The target is a KilA-N DNA-binding domain-containing protein from Rhodobacterales.

Target sequence: MSAAKFGRSVGLRDHGGFIALIEAGHVSAIRQKNPKTGRQQYWLSEEEIASFHGRFVTLTTLSNETGHHRNTLKSLLEASRVARFSQDDRDFGANFLREEAIAALQ

Starting nanobody, numbered sequentially along the chain: EVQLVESGGGLVQAGESLRLSCAASGSTSFFVIMGWYRQPPGKQREGVAAIYYLDVTEYAESVKGRFAISKANAKNTVYLQMNSLRPEDTAVYYCKVSDLNKAYWGQGTQVTVSS

All the structures and effects described here come from calculation, and none has been measured in an experiment.

What does L100→E do in the binder's CDR3? Computed binding goes down. The leucine lies against target H53 and R98, whereas the glutamate touches H53 and G54 and loses R98. An acid might seem a natural partner for arginine, but no salt bridge forms, suggesting that this spot prefers a nonpolar surface. The starting design remains the parent sequence.

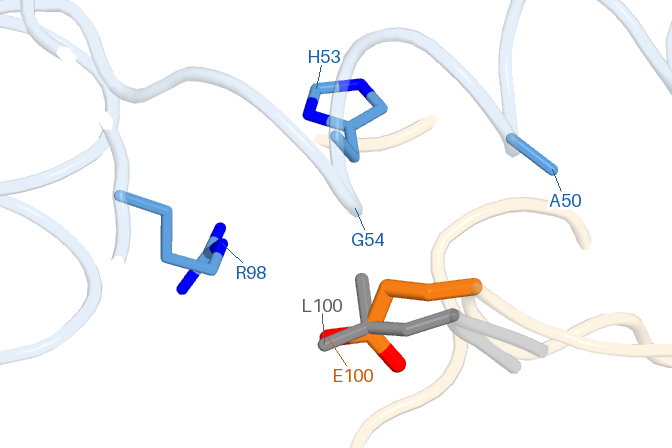
L100→E beside target H53, G54 and R98, with the old side chain gray, the new one orange and target residues blue. Here and below, any dashes link polar atoms that lie close in one sampled model; the discussion ignores those that don't recur across predictions.

How does L54→N fare in CDR2? The modelled interaction gets much weaker. Leucine rests on target V10 and N64, and with asparagine the binder cannot be placed reliably. The two side chains are similar in size, so the loss of hydrophobic character is the likely cause.

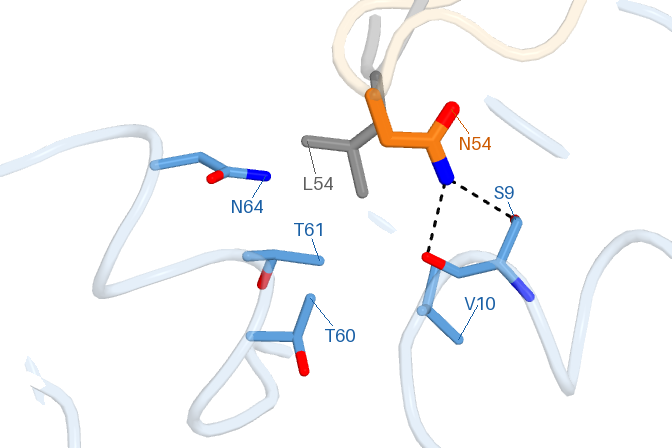
L54→N near target V10, T60, T61 and N64.

What about V56→D/E58→I, farther along CDR2? This mutant is strongly disfavored by the calculation. Both original residues touch target M1, and the mutant has no dependable pose. Putting a charge beside methionine may be costly, but either change could be responsible.

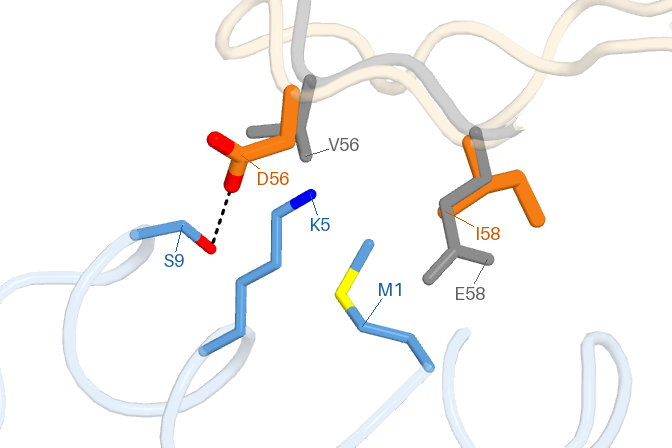
V56→D/E58→I with target M1, K5 and S9.

Does F30→L/K102→R make a difference? Computed binding goes up, and this mutant becomes the parent sequence. In CDR1, leucine leans on target E65 just as phenylalanine does, while in CDR3 neither lysine nor arginine at 102 keeps a steady hold on the target. The contacts do not explain the gain or show which change brings it.

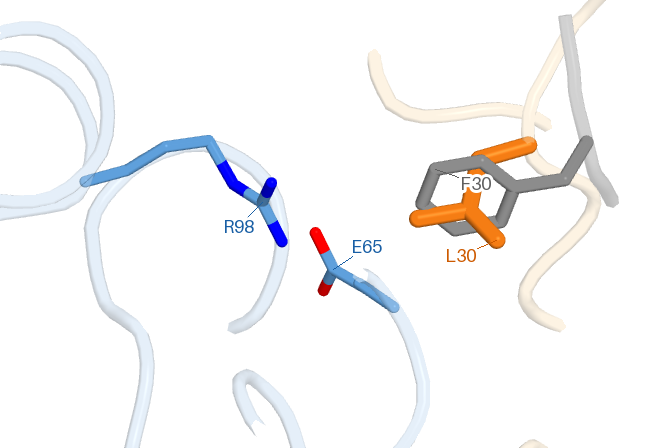
F30→L beside target E65 and R98.

What happens with L54→Y/L100→R? The modelled interaction weakens sharply, and the parent sequence stays. In it, L54 meets target N64, and L100 meets target H53, G54 and R98. The mutant yields no trustworthy pose. Tyrosine may be too bulky, or the new arginine may be repelled by the target's R98, but the pair cannot separate these ideas.

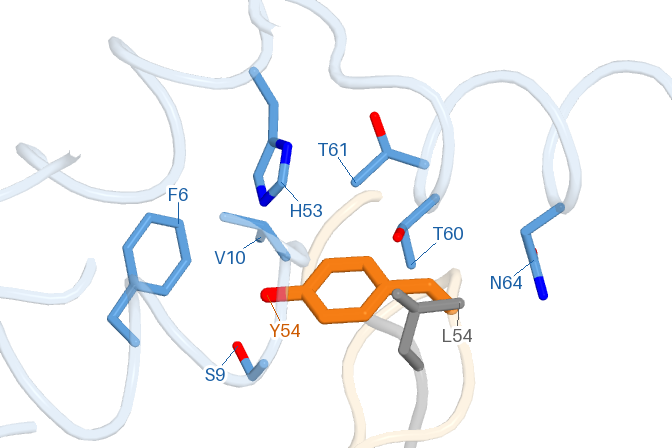
L54→Y amid target S9, V10, T60, T61 and N64.

How does the binder respond to I33→V/L100→G? Computed binding drops steeply. In CDR1, the shorter valine keeps target E46 but trades I49 for A50. Glycine, having no side chain, gives up target H53 and R98 and only grazes A50, S51 and G54. Binder E58 gains a hydrogen bond to the backbone of target M1, which apparently cannot make up for the lost packing.

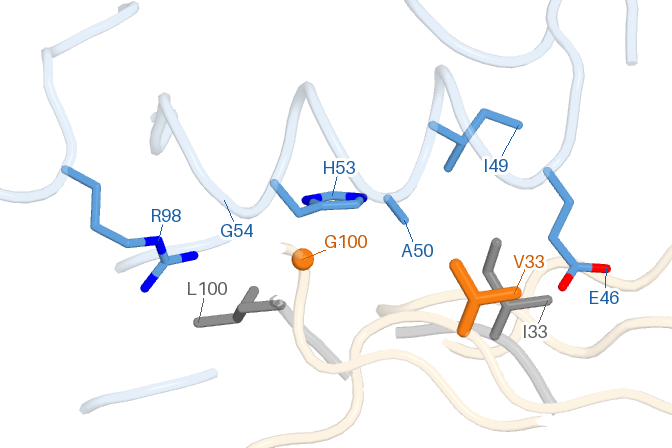
I33→V/L100→G with target E46, I49, A50, H53, G54 and R98.

And V32→T/Y53→R? The calculation disfavors it heavily. In the parent sequence, V32 of CDR1 sits on target A50 and H53. Y53 of CDR2 lies against target H53, T61 and E65, and hydrogen-bonds to N64, E65 and the T61 backbone. The mutant finds no convincing pose. Both changes make a packing side chain more polar, which may be the trouble, though neither is tested alone.

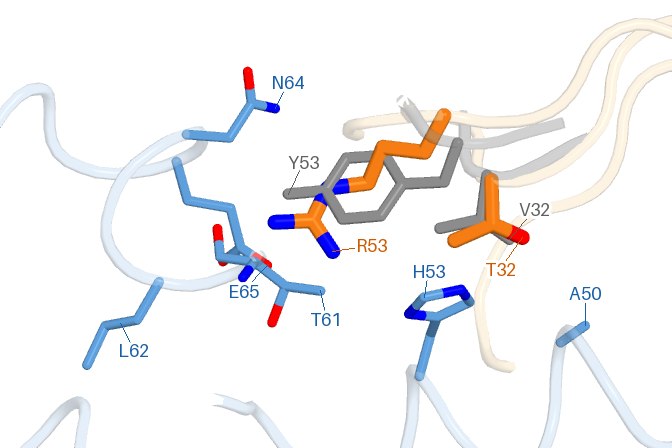
V32→T/Y53→R laid onto the earlier design's pose, near target A50, H53, T61, N64 and E65.

What comes of S98→Y in CDR3? The modelled interaction gets stronger, and the change enters the parent sequence. Serine hardly reaches target A50. Tyrosine lies against E46, E47 and A50 and hydrogen-bonds to both glutamates. A large ring with a hydrogen-bond donor seems to suit this acidic stretch of helix, covering surface that serine leaves unused.

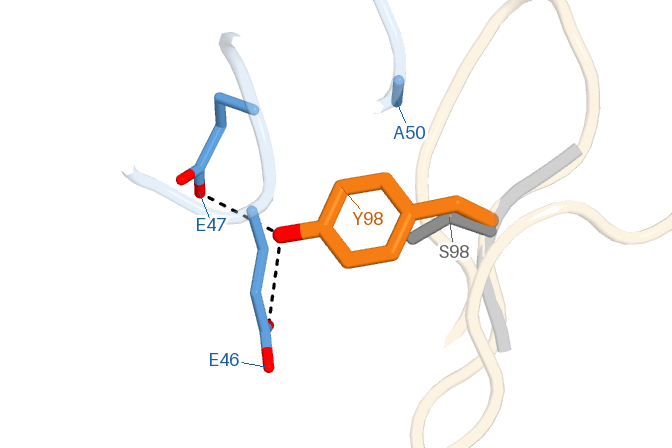
S98→Y against target E46, E47 and A50.

Where does Y53→F/E58→D leave things? Computed binding is essentially unchanged, so the parent sequence is kept. Phenylalanine touches target H53, T61, N64 and E65 but makes none of the tyrosine's hydrogen bonds, and the shorter aspartate no longer holds target M1. Unless the two changes offset each other, those hydrogen bonds contribute little, perhaps because water can satisfy the same groups.

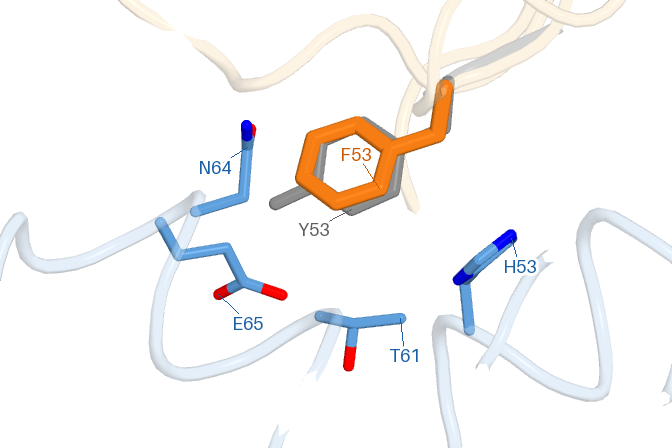
Y53→F beside target H53, T61, N64 and E65.

What is the effect of Y53→P/Y98→W? The calculation favors this mutant, and it becomes the parent sequence. Proline retains only target H53. Tryptophan still covers target E46, E47 and A50, with a hydrogen bond to E46 alone. Elsewhere, binder I33 gains contact with target A50, framework Y37 with E46, and L54 with T60, while binder K96 loses a salt bridge to E47. The broader ring or a stiffer CDR2 may seat the binder more snugly, but the credit belongs to the pair.

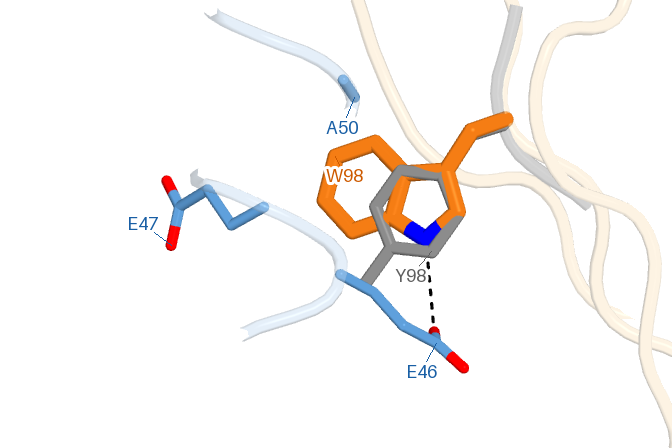
Y98→W against target E46, E47 and A50.

What follows from Y52→D in CDR2? Computed binding falls a long way, and the change is dropped. The tyrosine rests on target M1 and I49, both hydrophobic, and with aspartate no reliable pose emerges. A short, charged side chain presumably cannot cover this patch, and it may also be repelled by the target's nearby E46.

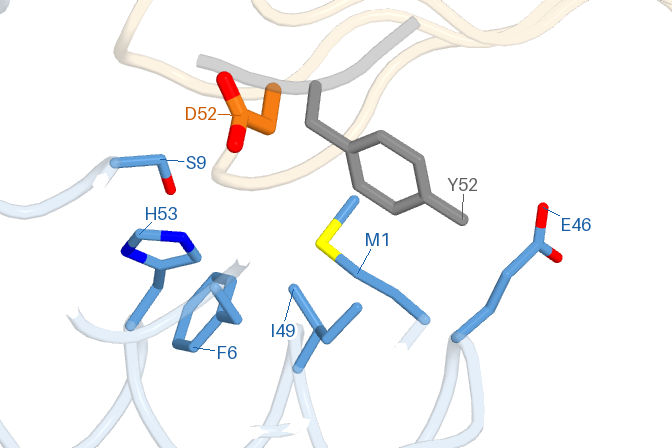
Y52→D near target M1, F6, E46 and I49.

How does L30→Q/K96→N turn out? The modelled interaction becomes far weaker. Glutamine loses the leucine's contact with target E65. In CDR3, asparagine only brushes target E46, with which the lysine forms a salt bridge. Losing that charge pair is a plausible cause, but the binder also adopts a different pose, so the blame is hard to assign.

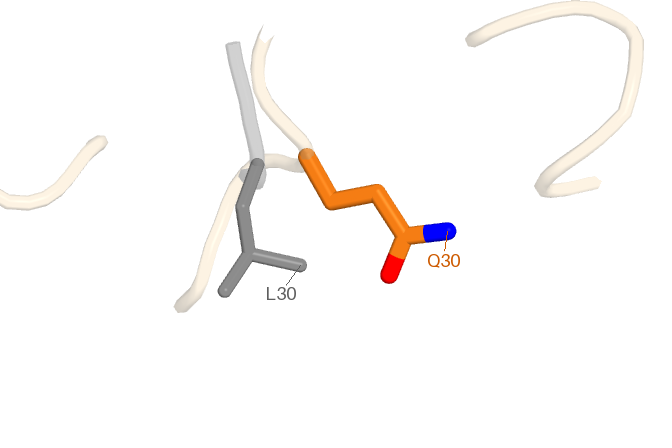
L30→Q with the old binder laid onto the new pose, and no target residue close enough to be drawn.

What does the calculation make of W98→R? It is disfavored. Although target E46 and E47 offer negative charge, the arginine makes only glancing contact with them and with A50. The tryptophan's hydrogen bond is gone, and binder Y37 stops packing against E46. Together with the earlier gain from tyrosine, this suggests that a broad ring matters more here than an opposite charge.

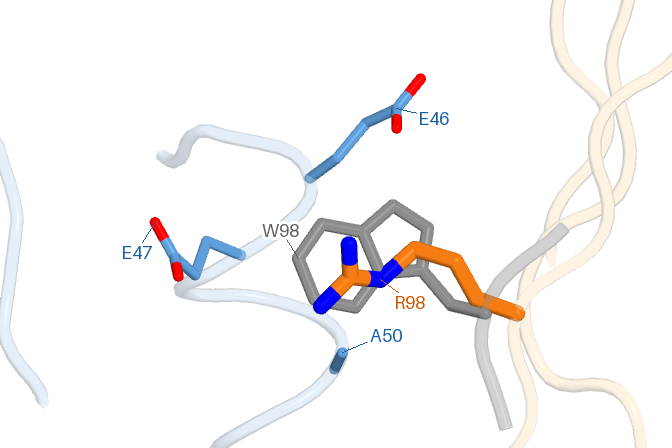
W98→R beside target E46, E47 and A50.

And if the changes are W98→Y/L100→Q? Computed binding goes down greatly. Tyrosine still covers target E46, E47 and A50 but forms no hydrogen bond this time, and binder Y37 again loses its packing on E46. Glutamine keeps only target G54, letting go of H53 and R98. Since tyrosine served well earlier and every mutant lacking L100 has done worse, the glutamine is a likely contributor, though it is not isolated here.

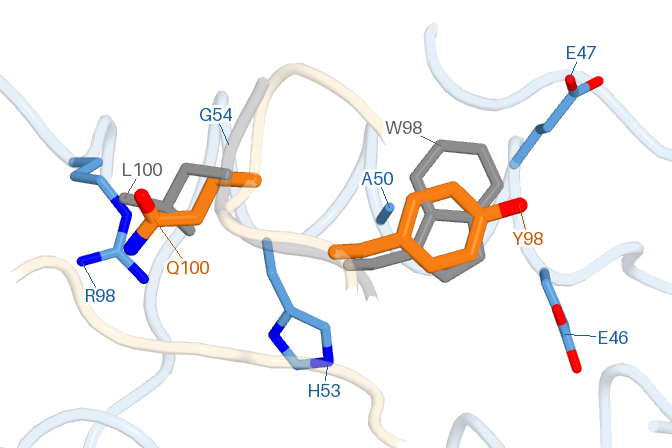
W98→Y/L100→Q with target E46, E47, A50, H53, G54 and R98.

What does L30→W/L54→N bring? The modelled interaction is much weaker. Tryptophan touches target E65, as leucine does. Asparagine hydrogen-bonds to the backbone of target S9 but abandons the leucine's contacts with T60, T61 and N64. L54→N alone was very costly in the starting design, so it probably accounts for much of this loss.

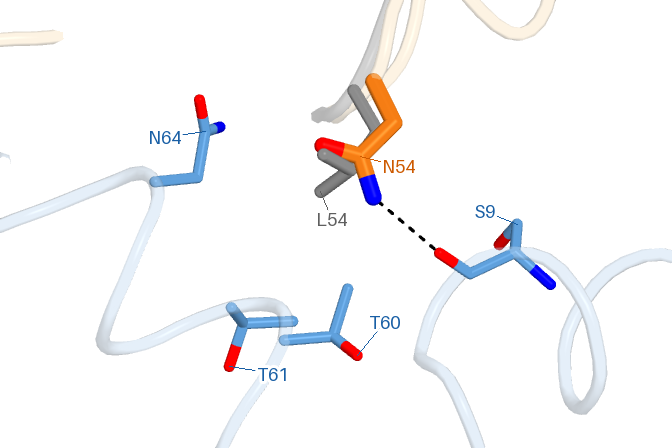
L54→N near target S9, T60, T61 and N64.

How about L54→M/E58→I? Computed binding goes down, and the parent sequence stands. Methionine keeps target T60 and N64 but misses T61. Isoleucine cannot repeat the glutamate's hydrogen bond to the backbone of target M1, and only skims M1 and K5. Binder Y52 gains contact with target E46, but binder V32 loses H53, and binder T57 loses its backbone hydrogen bond to K5. Either change may be loosening the fit.

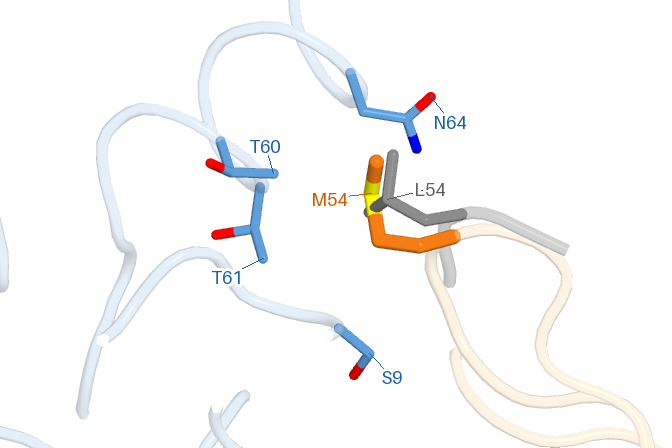
L54→M near target S9, T60, T61 and N64.

The best design overall is the one reached with Y53→P/Y98→W, which differs from the start by F30→L/Y53→P/S98→W/K102→R. Its computed binding is far stronger than that of the starting nanobody, and its interface is predicted with confidence.

Final sequence: EVQLVESGGGLVQAGESLRLSCAASGSTSLFVIMGWYRQPPGKQREGVAAIYPLDVTEYAESVKGRFAISKANAKNTVYLQMNSLRPEDTAVYYCKVWDLNRAYWGQGTQVTVSS

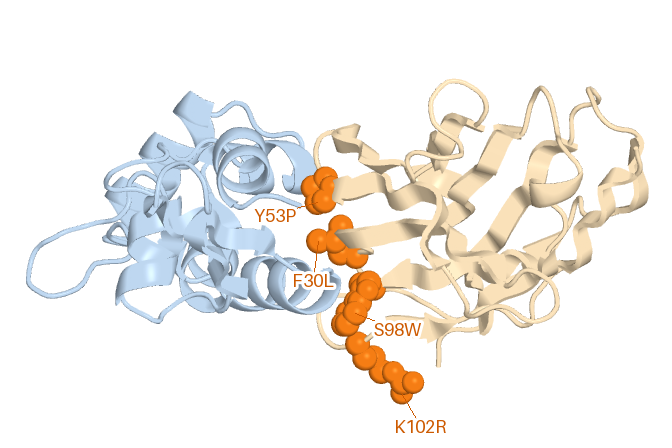
The whole final complex, with the target pale blue, the binder pale orange and the side chains that differ from the start as orange spheres.

So what does this target want from a binder? Along the helix bearing target E46, E47, I49 and A50, the predictions favor an aromatic hydrogen-bond donor at binder position 98, tryptophan in the best design. Around it, binder K96 pairs with E46, Y37 hydrogen-bonds to the same glutamate, and V32 and I33 supply nonpolar packing.

The predictions also favor tyrosine at binder 52, over target M1 and I49, and two leucines: L54 against target T60, T61 and N64, and L100 against target H53, G54 and R98. At the edges, binder V56, T57 and E58 hold target M1 and K5, and binder L30 meets target E65. Position 53 appears not to need its hydrogen bonds, with phenylalanine and proline each accepted alongside a second change.

What they disfavor is putting polar or charged side chains in place of the packing residues at 52, 54 and 100, or arginine in place of the ring at 98. On this surface, a nearby opposite charge or one new hydrogen bond is not predicted to repay the loss of a well-fitted nonpolar contact.